# Reshaping a nanobody against NosL

## The target and its site

Our target was NosL, a nitrous oxide reductase accessory protein from Campylobacterota, and our binder was a nanobody.

Target sequence: MQKKLLISLTLASIMLIGCANNDTKPTTKKFERFQTVAIEKTTMLQSGKDKYSCPECGMKLPMFYKTNHSATSNGKVKQYCSIHCLVEDKSIKKSNIKDMKVVAIDSLKFISVKDAIYVVGSEKKGTMSGLSKYAFEGRMSARRFVKEHQGRVMSFDEAYEYALKDFAH

Starting nanobody: QVQLVESGGGLVQPGGSLRLSCAASGSIDSVDLMGWYRQAPGEQRESVASMTDGGSTIYADSVKGRFTISRDNAKNTVALQMNSLKPEDTAVYYCHAAVETSRFYGGYWGQGTQVTVSS

Predicted starting complex, target first:
Amino acid sequence: MQKKLLISLTLASIMLIGCANNDTKPTTKKFERFQTVAIEKTTMLQSGKDKYSCPECGMKLPMFYKTNHSATSNGKVKQYCSIHCLVEDKSIKKSNIKDMKVVAIDSLKFISVKDAIYVVGSEKKGTMSGLSKYAFEGRMSARRFVKEHQGRVMSFDEAYEYALKDFAH
Amino acid sequence: QVQLVESGGGLVQPGGSLRLSCAASGSIDSVDLMGWYRQAPGEQRESVASMTDGGSTIYADSVKGRFTISRDNAKNTVALQMNSLKPEDTAVYYCHAAVETSRFYGGYWGQGTQVTVSS
């Protein structure tokens, strides 16, 4: 008997118990933060005392994991809460940036920004910017996200140009 | 838009106590995380303590047992009780908040308050 069958039977039993004629769920439901990922499902690339914090804005990286970016900045690996803080380090502080990566929200893996499909301007709130930017590894996942949450598909270079506007006066 | 104002820094002898306070104001739907960072001259800014809106805390190892973070969610304030202060605690202390606005999640810093521990 496959382990998947046992898991399915367990889930069905739980659902049957939870659904058995008495729905005690409240009429209002707290919304979970879309961007948060449990620590054990995240990849932390920084080391030392502040491995969990965006070096630019101090935001906790697991709480905003679905917008995380990384790069080698002046020879040191940094992990940013969002493209906004990567843009700050690269274009405002003028750091030497190499090996830019982004969390693809369909796989939760870091991928090269060159391979990422960005959805910009969805109704899912962004990190550090009023114009949201979420990255995907798969085109079908990005198209499904656009259907559900609006936005437009863009490359990293296009998303970067929009993020630069966060710093304009 | 969003401002954080710290208070409570100062000069204290080793073994003394200080209480830092910070209030967040502006266009805020909720404050997801509040906390304290510090920066000594020539050092990188480091996390000291943080607390979620649900009350979960994280402390730096160097301050555990000596510092206590607390929040008043109704007033969007956070405090840091610092006991048994050591010269190595000397730094500028910054309030930090991760907030949700109607449009996005943002991180904000206070201006900083100096804490000096010296005889």

The site consisted mostly of loops, taking in target R33, Q35, the stretch from K49 to K60 and the stretch around K125, along with helical F64. Numbering runs sequentially along each chain, without an antibody scheme.

Every structure and binding effect here was computed, and none was measured in a laboratory. A script chose the substitutions, and each mutant was compared with its parent, the best design up to that point.

## CDR3 and CDR2

We began in CDR3, with F to R at position 104 and G to A at position 106. F104 lay against target M128, S129 and G130, while G106 grazed target M59 and M128. Predicted binding was better than the parent's, and this mutant became the new parent. In a shifted pose, R104 kept the same partners and A106 packed on target M128. The added methyl may have filled a small gap, though either substitution could have been responsible.

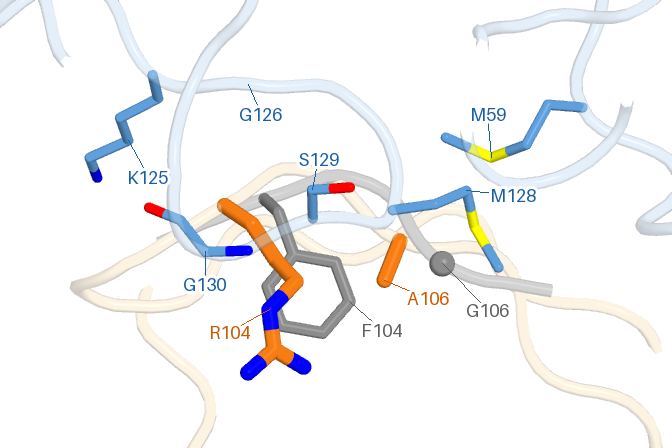
F to R at 104 and G to A at 106 near target M59, M128, S129 and G130, with old side chains gray, new ones orange and target residues blue. These views use one predicted model apiece and draw its polar contacts as dashes; the text goes by what most predictions agree on, which may be fewer bonds.

Next came A to Y at position 106 and G to Y at position 107, replacing the alanine on target M128 and a glycine that brushed target C57, M59 and M128. With these introduced, predicted binding declined sharply. The mutant could not be placed reliably on the target, perhaps because there was no room for two aromatic rings.

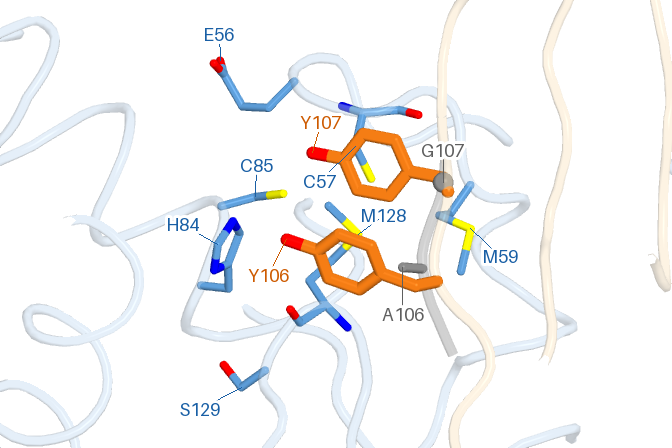
Tyrosines at 106 and 107, laid onto the parent's pose near target C57, M59 and M128.

Another mutant combined S to P at position 56 and Y to R at position 59, both in CDR2, with G to N at position 107. S56 and Y59 only skimmed target T27 and D23, respectively, and G107 sat as before. The models suggested that this binder probably held much less tightly. In a different pose, P56 found no lasting partner, R59 met target E56, C57 and E88, and N107 hydrogen-bonded to the target M128 backbone. New bonds apparently did not compensate for leaving the original arrangement.

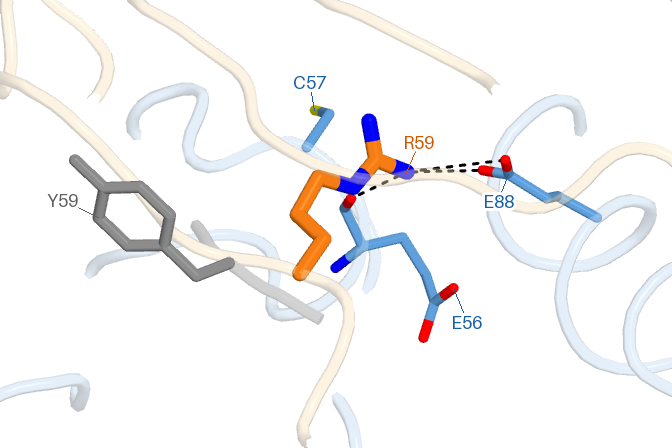
Y to R at 59 near target E56, C57 and E88, with the old binder laid onto the new pose.

Then we had S to I at position 56, which grazed target T27, and R back to F at position 104, which rested on target M128 through G130. In silico, affinity declined relative to the parent. The pose shifted, I56 touched target S13, and F104 added target G126 to its partners. This hinted that arginine suited that mostly polar loop better, but the isoleucine confounded the comparison.

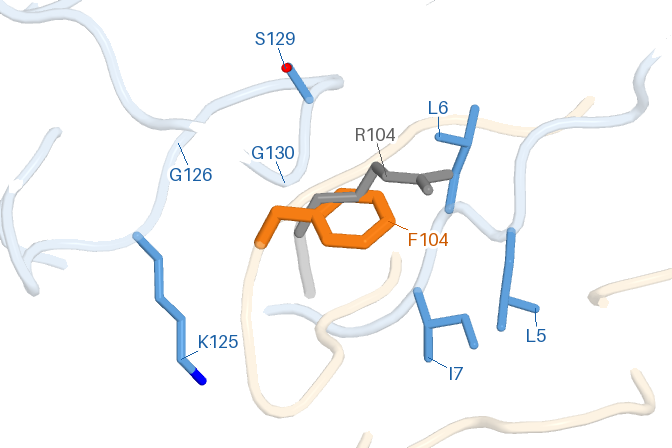
R to F at 104 near target K125, G126, S129 and G130.

## The base of CDR3 and the CDR1 edge

A single substitution, H to L at position 96, replaced a CDR3 histidine that packed on target G58 and hydrogen-bonded to the target C57 backbone. Predicted binding was far worse than the parent's. L96 still touched G58, but the pose shifted and binder R104 lost target M128. A leucine side chain cannot hydrogen-bond, so a polar anchor had probably been removed.

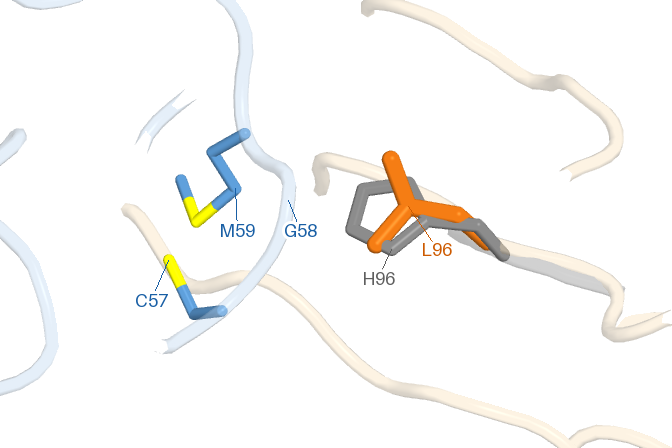
H to L at 96 beside target C57, G58 and M59.

L to I at position 33 came with T to P at position 57. L33, in CDR1, leaned on target K60, while T57, in CDR2, had no regular partner. When the pair entered the parent, computed binding declined. I33 now packed on target M63, and P57 stayed out of contact. The branched isoleucine or the rigid proline may have strained its loop.

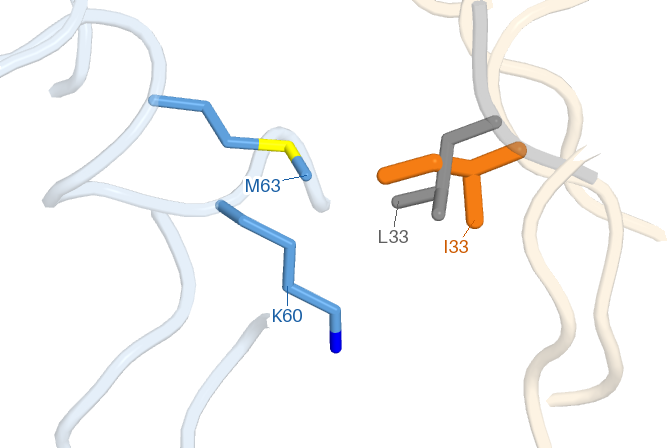
L to I at 33 near target K60 and M63.

The following mutant carried L to A at position 33, T to L at position 101 and S to R at position 102. L33 touched target K60; in CDR3, T101 bonded through its backbone to target K125, which S102 grazed. This binder was predicted to hold more tightly, and it became the parent. A33 packed on target M63, while positions 101 and 102 kept their contacts. Elsewhere, binder D53 gained a salt bridge with target R33, and binder E46 and E100 packed on target K49 and K125, respectively. The smaller alanine may have allowed closer seating, although it was never tested alone.

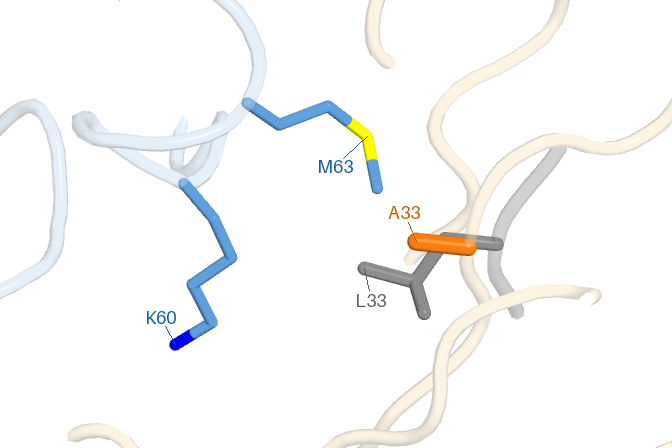
L to A at 33 near target K60 and M63.

## Around target R33 and K125

We moved to S to E at position 50 and Y to I at position 105. S50, in CDR2, just reached target K60. Y105, in CDR3, packed on target R33, Q35, F64 and K125 and made backbone bonds to target G126 and M128. Computed affinity fell below the parent's. E50 formed a salt bridge with K60, and I105 kept the backbone bonds but traded Q35 and K125 for target M59. Binder D53 also lost its bridge. Those losses may have outweighed the new charge pair.

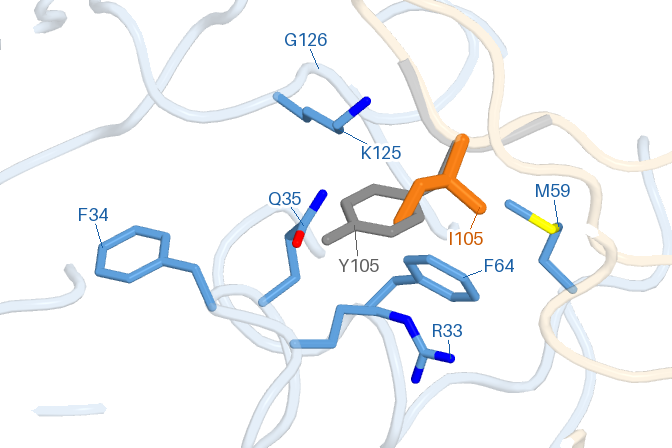
Y to I at 105 among target R33, Q35, M59, F64 and K125.

D to V at position 53 and L to V at position 101 replaced the CDR2 aspartate paired with target R33 and the leucine whose backbone bound target K125. Predicted binding was worse than the parent's. V53 merely brushed target F31, and V101 had no stable contact. Losing the charge opposite R33 was a plausible cause, though not an isolated one.

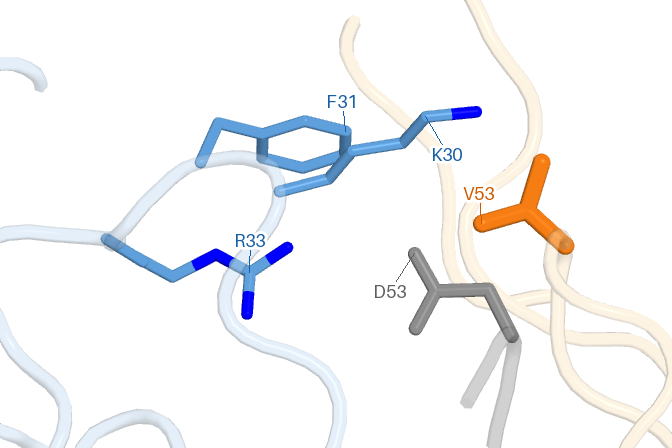
D to V at 53 near target K30, F31 and R33.

Then came L to W at position 101 alone, again at the backbone link to target K125. With this substitution, modelled binding improved, and the mutant took over as parent. W101 had no persistent target contact, but binder R103 gained a hydrogen bond to the target S122 backbone and packed on target E123, while binder R104 lost target G130. The tryptophan may have acted through loop shape; its own contacts did not explain the gain.

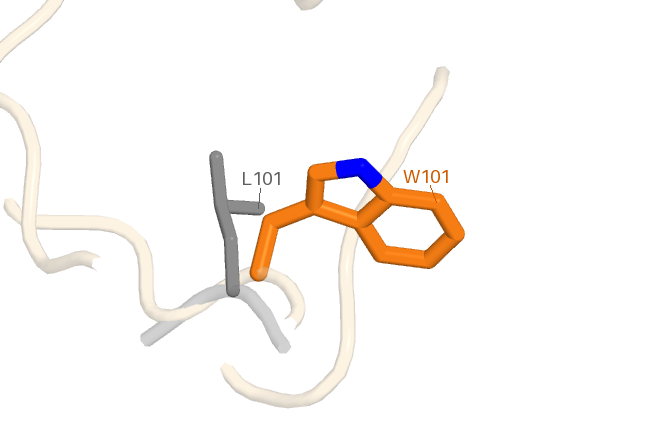
L to W at 101, with no target residue close enough to draw.

Three CDR3 substitutions arrived together: E to K at position 100, R to E at position 104 and G to I at position 107. E100 formed a salt bridge with target K125, R104 touched target S129, and G107 skimmed target C57, M59 and M128. The mutant probably bound far less tightly, according to the prediction. In a different pose, K100 lay on target F31 and near the like charge of target K60, E104 grazed F31, and I107 packed on target M59, F64 and M128. Charge reversal and added bulk were both suspects.

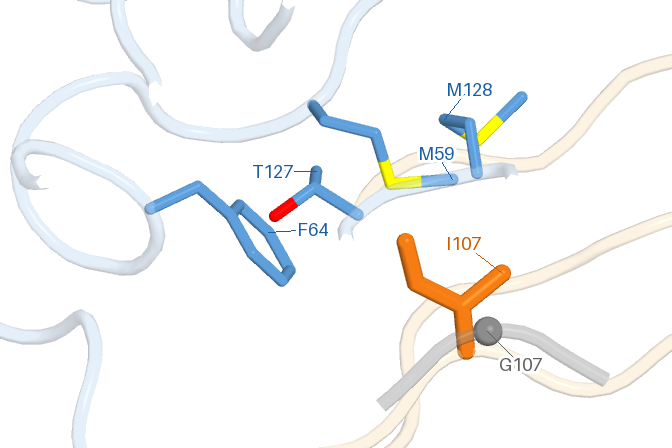
G to I at 107 near target M59, F64, T127 and M128, with the old binder laid onto the new pose.

Y to L at position 105 changed only the tyrosine lying among target R33, Q35, F64 and K125. In silico, affinity dropped steeply. In a shifted pose, L105 retained F64, K125 and the backbone bonds, but lost R33 and Q35. Hydrophobicity alone seemed insufficient where a broad ring with a polar tip had been.

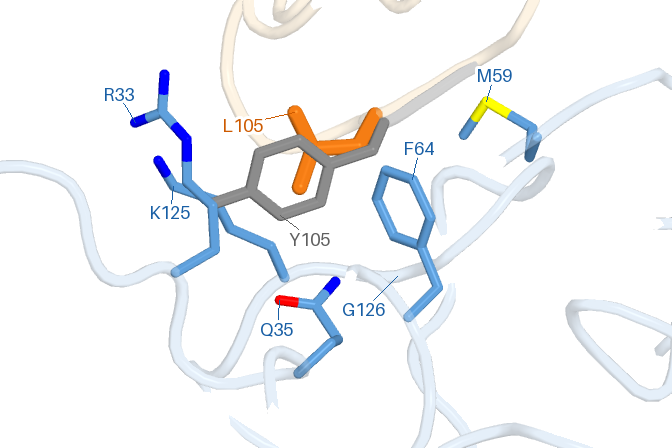
Y to L at 105 among target R33, Q35, F64 and K125.

## Across the three loops

In CDR1, we had D to S at position 29, S to R at position 30 and D to P at position 32. Of these, only D32 consistently engaged the target, through packing and a salt bridge with R33. Predicted binding was on par with the parent's, and the parent stayed. S29 remained free, R30 packed on target F31, and P32 on target R33 and M63. The added packing may have offset the lost bridge.

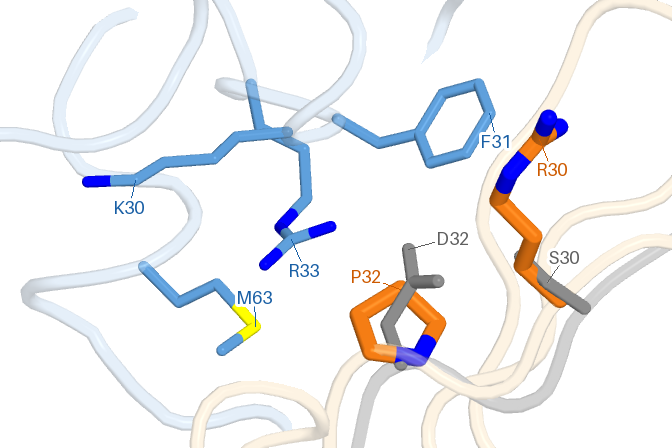
D to P at 32 and S to R at 30 near target K30, F31, R33 and M63.

D to Y at position 53 was paired with R to S at position 104, replacing the partners of target R33 and S129, respectively. When these went in, predicted binding declined. Both new residues packed on those same partners, but the salt bridge was gone. As with valine, this suggested a preference for an acid at 53, although losing R104 could also have mattered.

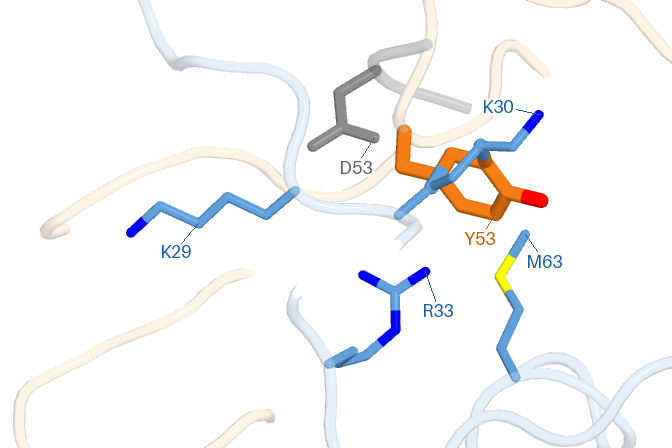
D to Y at 53 near target K29, K30, R33 and M63.

V to I at position 31, in CDR1, and S to I at position 56 changed residues that had no sustained target contact in this parent. The binder was expected to hold about as tightly, and the parent was retained. Neither isoleucine engaged the target, which probably explained the indifference. It also pointed, tentatively, to position 104 as the cause of the earlier decline that involved I56.

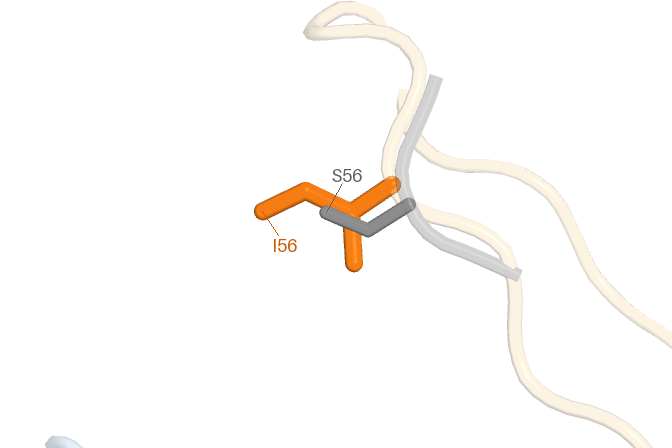
S to I at 56, with no target residue close enough to draw.

Y to M at position 105 again replaced the ring contacting target R33, Q35, F64 and K125. Computed affinity declined greatly relative to the parent. M105 packed only on target M59 and F64, and the backbone bonds to target G126 and M128 disappeared. Like isoleucine and leucine, methionine apparently could not span the surface that tyrosine covered.

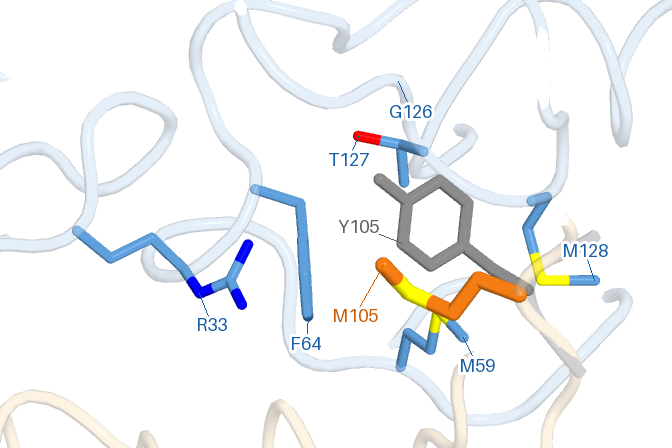
Y to M at 105 near target R33, M59, F64, G126 and M128, with the old binder laid onto the new pose.

R to L at position 103 replaced the CDR3 arginine that contacted target S122 and E123 and paired, backbone to backbone, with target G126. Predicted binding matched the parent's, so the substitution was not carried forward. L103 kept the G126 bond and packed on target G130. The arginine's side-chain contacts therefore seemed replaceable, making them a doubtful explanation for the benefit of W101.

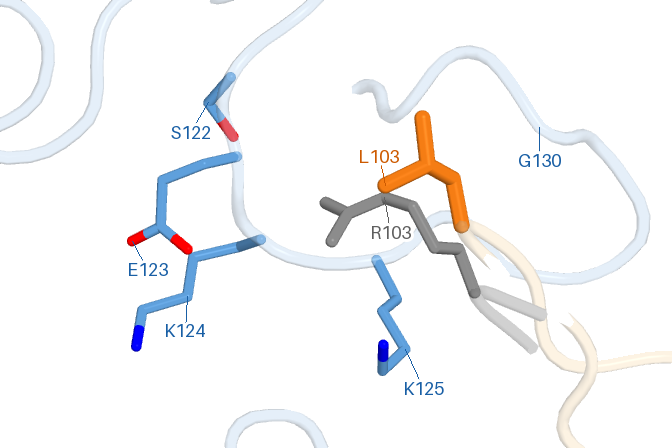
R to L at 103 near target S122, E123, K124, K125 and G130.

## What NosL wants from a binder

The best design carried A33, W101, R102, R104 and A106. It was predicted to bind far better than the starting nanobody, with a confidently modelled interface.

Final nanobody: QVQLVESGGGLVQPGGSLRLSCAASGSIDSVDAMGWYRQAPGEQRESVASMTDGGSTIYADSVKGRFTISRDNAKNTVALQMNSLKPEDTAVYYCHAAVEWRRRYAGYWGQGTQVTVSS

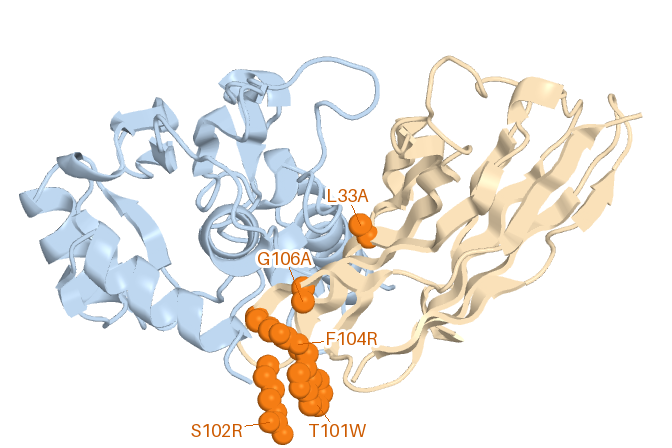
The final complex, with the target pale blue, the binder pale orange and side chains that differ from the start as orange spheres.

The predictions most clearly favored tyrosine at binder position 105, spanning target R33, Q35, F64 and K125, and histidine at 96, bonded to the target C57 backbone. Tryptophan was preferred to leucine at 101, apparently indirectly. Evidence from combined substitutions favored acids at 53 and 100, facing target R33 and K125, along with alanine at 33 and 106 and arginine at 104. Framework Y37 and W109 packed around target G58 but were never varied. Binder positions 29 to 32 and 103 tolerated the changes tried.

The predictions argued against aliphatic replacements at 96 or 105, and against removing the acids at 53 or 100. They also favored keeping glycine at 107, since every mutant with a side chain there fared far worse, though always alongside other substitutions.